The target was fluoroacetyl-CoA thioesterase from Acidobacteriota.

Target sequence: MSLAPGLTLTLEAPAAPRESAAAVASGALEVFSTPSLVARFEAACLQVVQPHLPGGSTTVGIEVAVKHLKATSIGQPVRCTATVTAVAGRRITFAGELWDAEGRIGEGTHTRMVVDAAAFLARLSR

Starting nanobody, numbered sequentially along the chain: QVQLVESGGGSVQAGGSLRLSCAASGYTSGTYTMGWFRQAPGKEREGVAALNALFGKTYYADSVKGRFTVSLDNAKNTVYLQMNSLKPEDTALYYCAASWLTLKPRLRESDVDYWGQGTQVTVSA

The predicted pose of the binder on its target:
Amino acid sequence: MSLAPGLTLTLEAPAAPRESAAAVASGALEVFSTPSLVARFEAACLQVVQPHLPGGSTTVGIEVAVKHLKATSIGQPVRCTATVTAVAGRRITFAGELWDAEGRIGEGTHTRMVVDAAAFLARLSR
Amino acid sequence: QVQLVESGGGSVQAGGSLRLSCAASGYTSGTYTMGWFRQAPGKEREGVAALNALFGKTYYADSVKGRFTVSLDNAKNTVYLQMNSLKPEDTALYYCAASWLTLKPRLRESDVDYWGQGTQVTVSA
Repeated sequence: MSLAPGLTLTLEAPAAPRESAAAVASGALEVFSTPSLVARFEAACLQVVQPHLPGGSTTVGIEVAVKHLKATSIGQPVRCTATVTAVAGRRITFAGELWDAEGRIGEGTHTRMVVDAAAFLARLSR
Repeated sequence: QVQLVESGGGSVQAGGSLRLSCAASGYTSGTYTMGWFRQAPGKEREGVAALNALFGKTYYADSVKGRFTVSLDNAKNTVYLQMNSLKPEDTALYYCAASWLTLKPRLRESDVDYWGQGTQVTVSA
């Protein structure tokens, strides 16, 4: 399938101790953190498009918005499905849904830009 | 639950070779950095080799460069460690390790999400 709207990927792994709010310093509790929900969503978006890019290219995140709808205990499965919703030049937009064993835990939107990795890093050094 | 199952450990004379395997199973999907740590008696566990599946980048500890090769079979979710020219100093318990949340080729112990039980490698003089 080419890089186009409808391209999708699901990632699944148990919520890890290092993903807890206490571990990432975003809260006091040992529960799956909102920053980690964002990171999972960004990872799914990166991975769904990366195989469709020219060699030497990747994507960088420029915007993410999520709702964290339900708490999840560490150790429980977390699934994240990312779907490409638009491709406009170097800009790719995504929708995401996240689930644990009991139901839906999050949703969001994300935008990434396609860049040449070497050129991108060179501009930062200037 | 995610499980890492190691195989291939054993005893060998110095100069010999062994090949370790580690298969990941359970409710796991997506891309990992996978690799190997080892712990000799009385020493801290150290990273040996790792491979990032998404970009194919590898890491090797200086002590094993040129002798060990890490590789991945994506279809089987299995990482291998080919160990050649083994030395008595390579004697250790070897652990398979996986990290879902990093794309760096080098794994630090704090990056690891899943550990295997370990497989013993013994290299006699």

Nothing was measured experimentally; all structures and effects on binding were computational predictions.

The first nanobody mutant, F55H+S110Y+Y114M, was predicted to diminish binding greatly relative to the starting design. F55 in CDR2 had packed against Q50 on a target helix. In CDR3, S110 had only grazed target R18, and Y114 had lain at the edge of target A13 and P14. The mutant could not be placed reliably on the target, and no single replacement could be blamed. The starting sequence remained the working design.

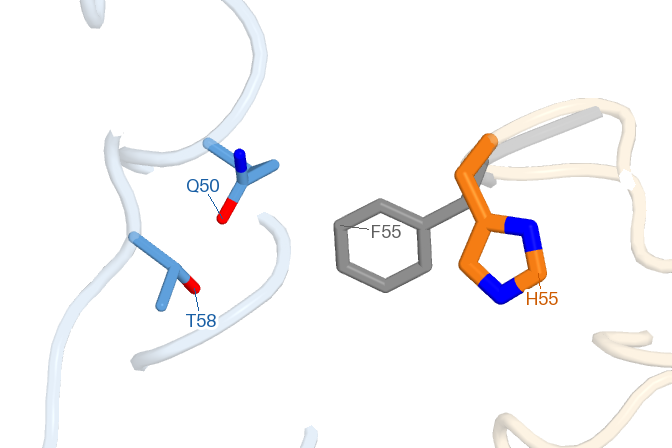
F55H near target Q50 and T58, with the mutant laid onto the earlier pose, the old side chain gray, the new one orange and target residues blue. Dashes in these pictures mark polar contacts in a single prediction; the text goes by what most predictions agree on, which may be fewer bonds.

T31I, in CDR1, was predicted to leave binding about the same. Position 31 hydrogen-bonded to target Q47 through its backbone, and isoleucine kept that bond while adding side-chain packing. In CDR3, W100 gained packing on target E12, L101 shifted from target R18 to R40, and D111 lost its backbone hydrogen bond to R18. Gains and losses may have balanced, and T31 was kept.

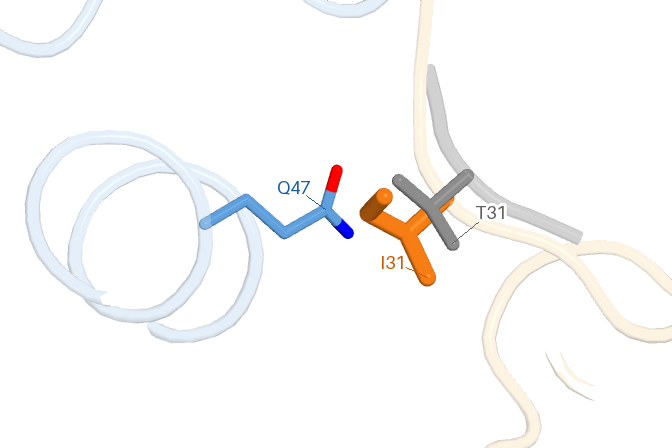
T31I beside target Q47.

For K104G, in CDR3, the prediction was diminished binding. Neither lysine nor glycine made lasting contact with the target, although the backbone hydrogen bond from binder D111 to target R18 disappeared. Glycine gives a backbone more freedom, so it may have loosened the loop. K104 stayed.

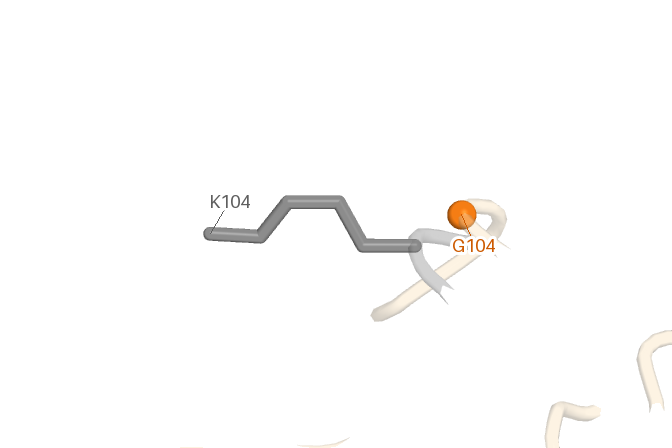
K104G, with no target residue close enough to draw.

F55S on its own was predicted to diminish binding sharply. Serine removed the ring that had rested on target Q50, and no dependable pose remained. A phenyl ring offers a broad surface to a glutamine side chain, which a small polar residue presumably could not match. The working design kept F55.

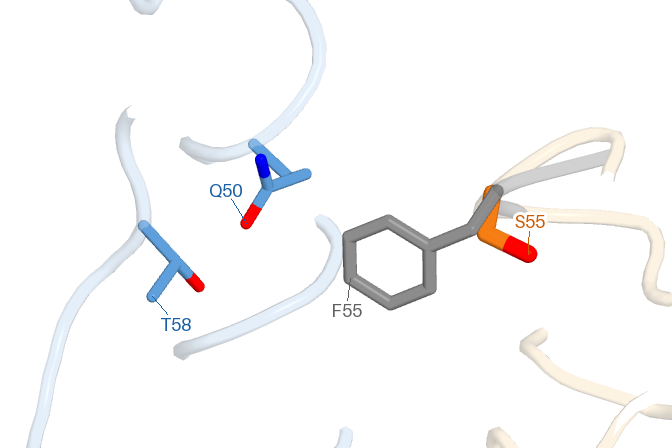
F55S near target Q50 and T58.

The mutant F55S+L101D+D113Q was also predicted to diminish binding greatly. Besides removing the ring at target Q50, it altered CDR3, where L101 had packed on target R18 and E19 and D113 had formed a salt bridge with R18. Aspartate at 101 would bring a negative charge near E19, and glutamine at 113 could not form a salt bridge. However, F55S alone had been enough to leave the pose uncertain, as it was here, so the cost of the other replacements was unknown. None was kept.

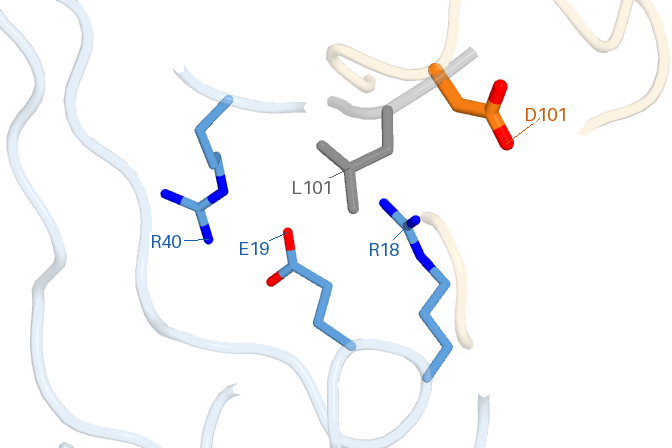
L101D among target R18, E19 and R40.

With S29H+F55V+L103K, binding was predicted to diminish severely. S29 in CDR1 had hydrogen-bonded to the backbone of target T10 and E12, and its own backbone had paired with E12. L103 in CDR3 had only brushed target L46. No reliable complex emerged, and the mutant was dropped. Histidine may have been too bulky beside the target strand, but this mutant also lacked the F55 ring at target Q50, which could have been reason enough.

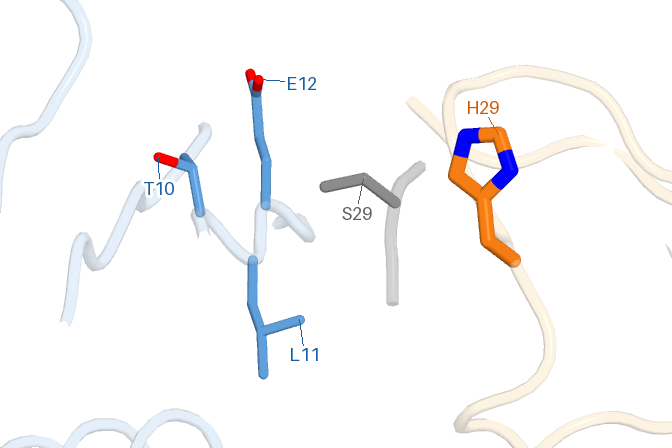
S29H near target T10, L11 and E12, with the mutant laid onto the earlier pose.

A53P, in CDR2, was predicted to make little difference to binding. Neither residue engaged the target steadily, and the loop apparently accommodated the more rigid proline. The backbone bond from binder D111 to target R18 was lost again without evident cost, so its loss probably did not explain the K104G result. A53 was retained.

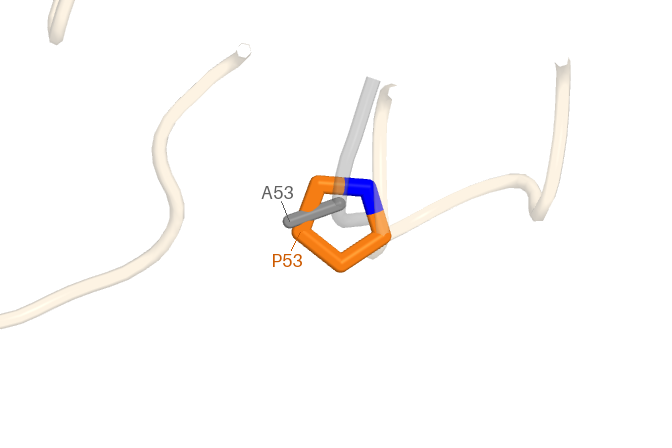
A53P, with no target residue close enough to draw.

L101Y left predicted binding essentially unchanged. Leucine had packed on target R18 and E19, whereas tyrosine packed on target R40 and hydrogen-bonded to it. A phenol suits arginine because it offers both a flat face and a hydrogen-bond acceptor, but here it seemed only to trade one set of contacts for another. L101 stayed.

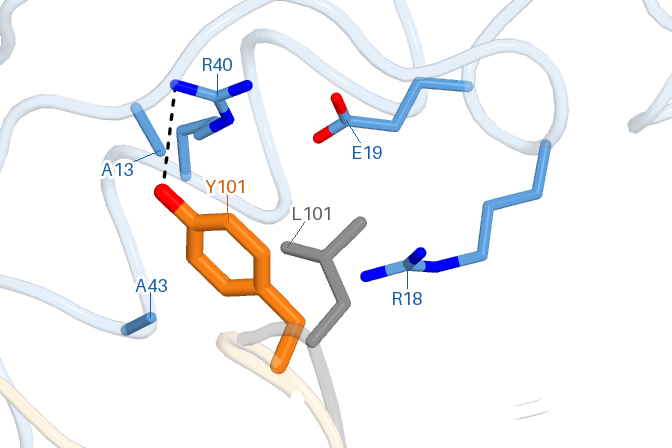
L101Y among target A13, R18, E19, R40 and A43.

Little change in binding was predicted for T31Q. Like isoleucine, glutamine preserved the backbone hydrogen bond to target Q47 and added packing against it. Extra side-chain contact at this position appeared to bring little benefit, and the starting sequence was still the working design.

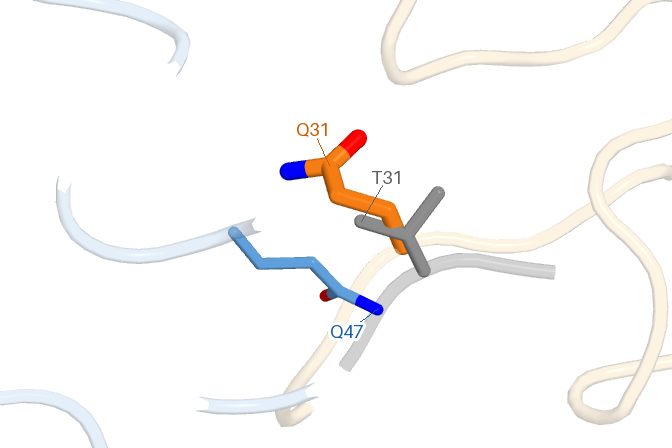
T31Q beside target Q47.

The CDR3 mutant W100F+L103Y+S110P was predicted to boost binding. Phenylalanine at 100 packed on target A13 and R40, as tryptophan had, so the smaller ring still covered that spot. Tyrosine at 103 packed on target L46, which leucine had hardly reached, and hydrogen-bonded to Q47. Proline at 110 remained on the fringe of target R18, like the serine before it, but may have stiffened the loop. The gain could not be assigned to any one replacement, and all three entered the working design.

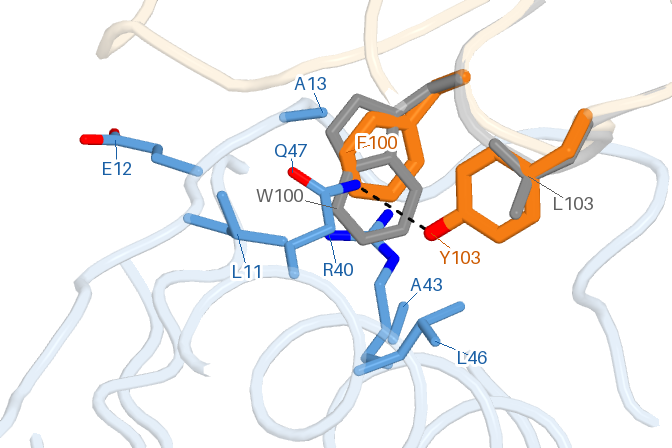
W100F and L103Y with target L11, E12, A13, R40, A43, L46 and Q47.

T31I, made in this new working design, was predicted to diminish binding. This time position 31 lost its backbone hydrogen bond to target Q47, and isoleucine found no stable contact in its place. The same replacement had been neutral earlier, which suggested that its effect depended on how the altered CDR3 seated the nanobody. T31 was kept.

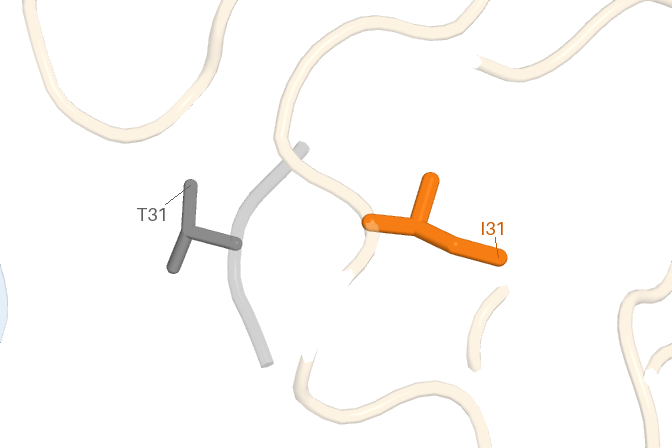
T31I, with the old binder laid onto the new pose and no target residue close enough to draw.

T31I+F100W+P110S was likewise predicted to diminish binding. I31 again had no steady partner, and S110 drifted away from target R18. W100 packed on target A13 and R40 and made a backbone hydrogen bond to R18. Binder Y32 gained packing on target Q47 as L54 lost it, L101 moved from target R18 to A43, and S99 lost a hydrogen bond that it made to R18 in the working design. Since T31I was unfavorable alone, the effect of the two reversions was unclear. The mutant was set aside.

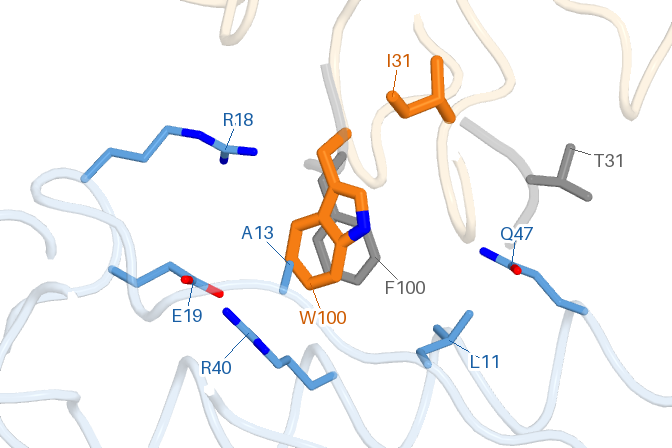
F100W and T31I with target L11, A13, R18, E19, R40 and Q47.

Diminished binding was also the prediction for T31I+F100W+Y103L. I31 lacked the bond to target Q47, while W100 kept the packing on target A13 and R40. Leucine at 103 gave up the tyrosine's hydrogen bond to Q47 and most of its contact with target L46. Binder F55 also lost packing on L46, and binder S99 and D111 lost their hydrogen bonds to target R18. T31I again obscured the contribution of the reversions, and the working design stood.

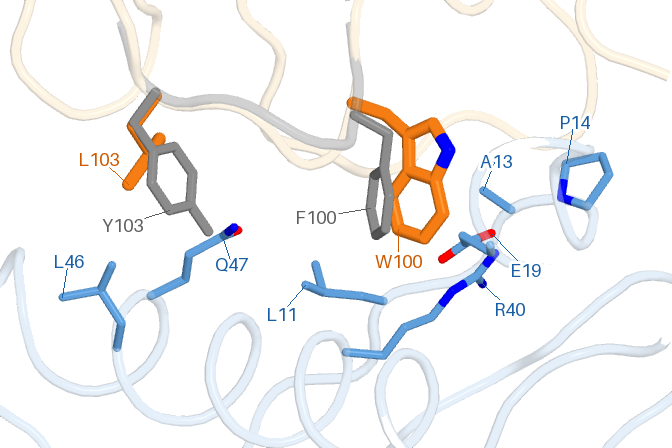
F100W and Y103L with target L11, A13, P14, E19, R40, L46 and Q47.

D113E was predicted to diminish binding greatly, although glutamate kept the salt bridge with target R18. Binder S99 and D111 lost their hydrogen bonds to R18, and Y103 lost its bond to target Q47, while T28 in CDR1 gained one to the backbone of target T10. The extra methylene may have held the arginine and CDR3 at a less suitable spacing. Charge alone was evidently not enough, and D113 stayed.

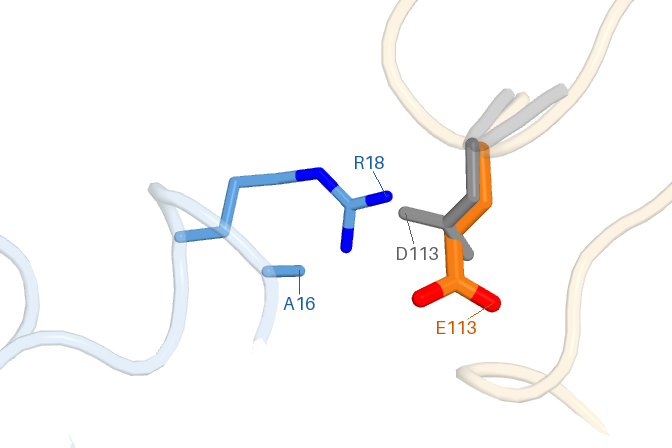
D113E near target A16 and R18.

For F100S, binding was predicted to diminish drastically. The ring had packed between A13 on a target strand and R40 on a target helix, and with serine there was no trustworthy pose. Both phenylalanine and tryptophan had filled this space, so a large nonpolar surface was probably needed against the alanine methyl group and the arginine side chain. F100 was retained.

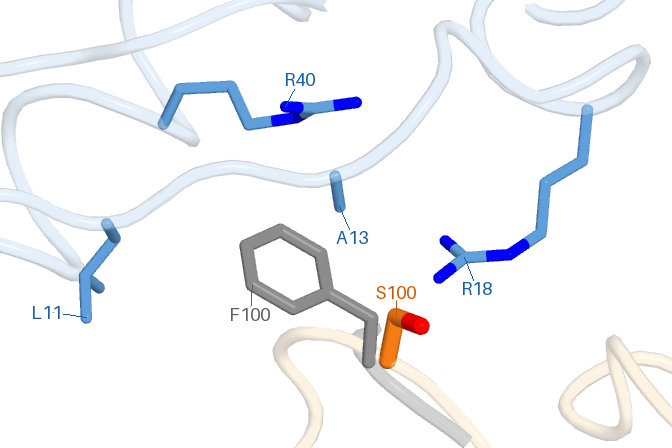
F100S among target L11, A13, R18 and R40.

L101I was predicted to diminish binding greatly. Isoleucine still packed on target R18 but no longer on E19, and binder S99 and D111 lost their hydrogen bonds to R18. The lost packing hardly explained so large an effect, since L101Y had given it up without penalty in the starting design. Isoleucine branches closer to the backbone than leucine or tyrosine, which may have distorted the loop next to F100. The working design kept L101.

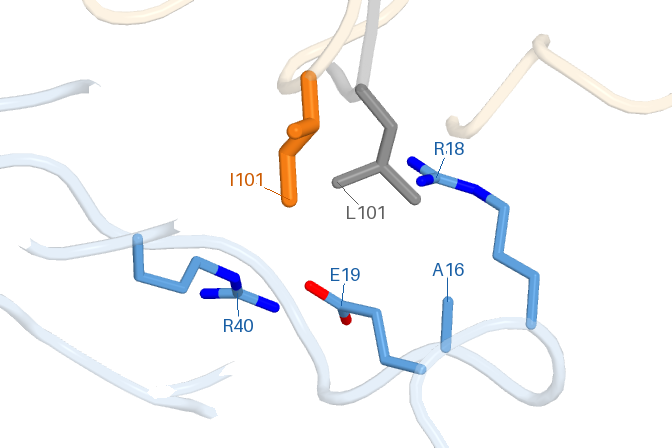
L101I among target A16, R18, E19 and R40.

S99F, in CDR3, was predicted to diminish binding. Phenylalanine could not replace the serine's hydrogen bond to target R18 and made no lasting contact of its own. Binder L101 came away from target R18 and E19, and T31 lost its bond to target Q47. Meanwhile, binder Y27 gained packing on target A13, and T28 packed on target L11 and paired backbones with E12. The bulky ring probably shifted the loops at a cost that these gains did not cover, and S99 was kept.

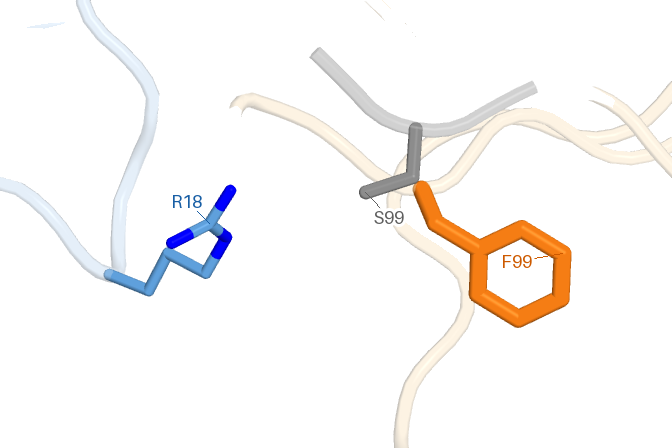
S99F near target R18.

Y103T was predicted to boost binding. Threonine made only marginal contact with target L46 and lacked the tyrosine's hydrogen bond to Q47, so the gain seemed to arise elsewhere. In CDR1, T28 now hydrogen-bonded to the backbone of target E12 through both its backbone and its side chain, and G30 gained a backbone hydrogen bond to Q47. Binder S99 lost its bond to target R18, and L101 left R18 and E19. A compact residue at 103 may have let CDR1 settle more closely against the target. This mutant became the working design.

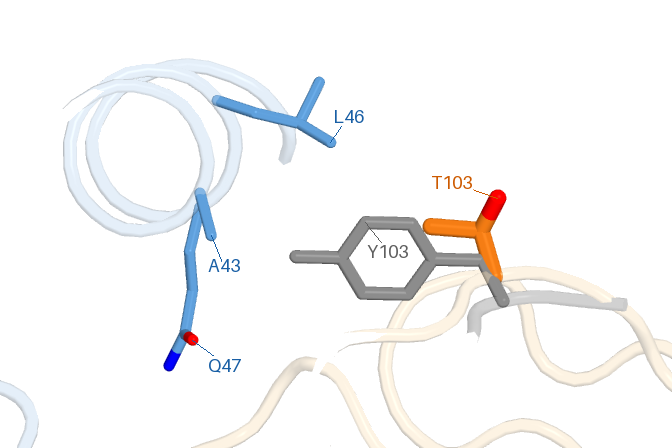
Y103T near target A43, L46 and Q47.

The best design overall carried W100F+L103T+S110P relative to the start. Together these replacements were predicted to boost binding greatly, and the interface was modelled with confidence.

Final nanobody sequence: QVQLVESGGGSVQAGGSLRLSCAASGYTSGTYTMGWFRQAPGKEREGVAALNALFGKTYYADSVKGRFTVSLDNAKNTVYLQMNSLKPEDTALYYCAASFLTTKPRLREPDVDYWGQGTQVTVSA

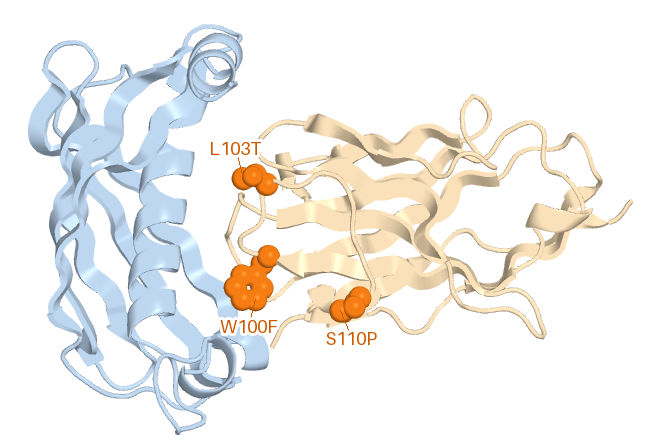
The final complex, with the target pale blue, the nanobody pale orange and side chains that differ from the start as orange spheres.

For this target, the predictions favored an aromatic ring at binder position 100, packed on target A13 and R40, and phenylalanine at 55, packed on target Q50. Beside the latter, binder L54 covered target L46, Q47 and Q50. Target R18 was best met by the short acidic side chain of D113. Binder L101 finished against target R40, and tyrosine had been tolerated there in the starting design. CDR1 contributed largely through hydrogen bonds, from T28 to the backbone of target E12 and from the G30 and T31 backbones to target Q47. Binder Y27 and framework V2 added packing on target A13 and P14, respectively. At 103, small threonine was favored over tyrosine despite touching the target less.

The predictions argued most strongly against serine in place of either ring, glutamate at 113 and isoleucine at 101. They also disfavored phenylalanine at 99, glycine at 104 and, once CDR3 had changed, isoleucine at 31. Even replacements that preserved charge or hydrophobicity could be costly, so side-chain length and branching appeared to matter as much as chemical class.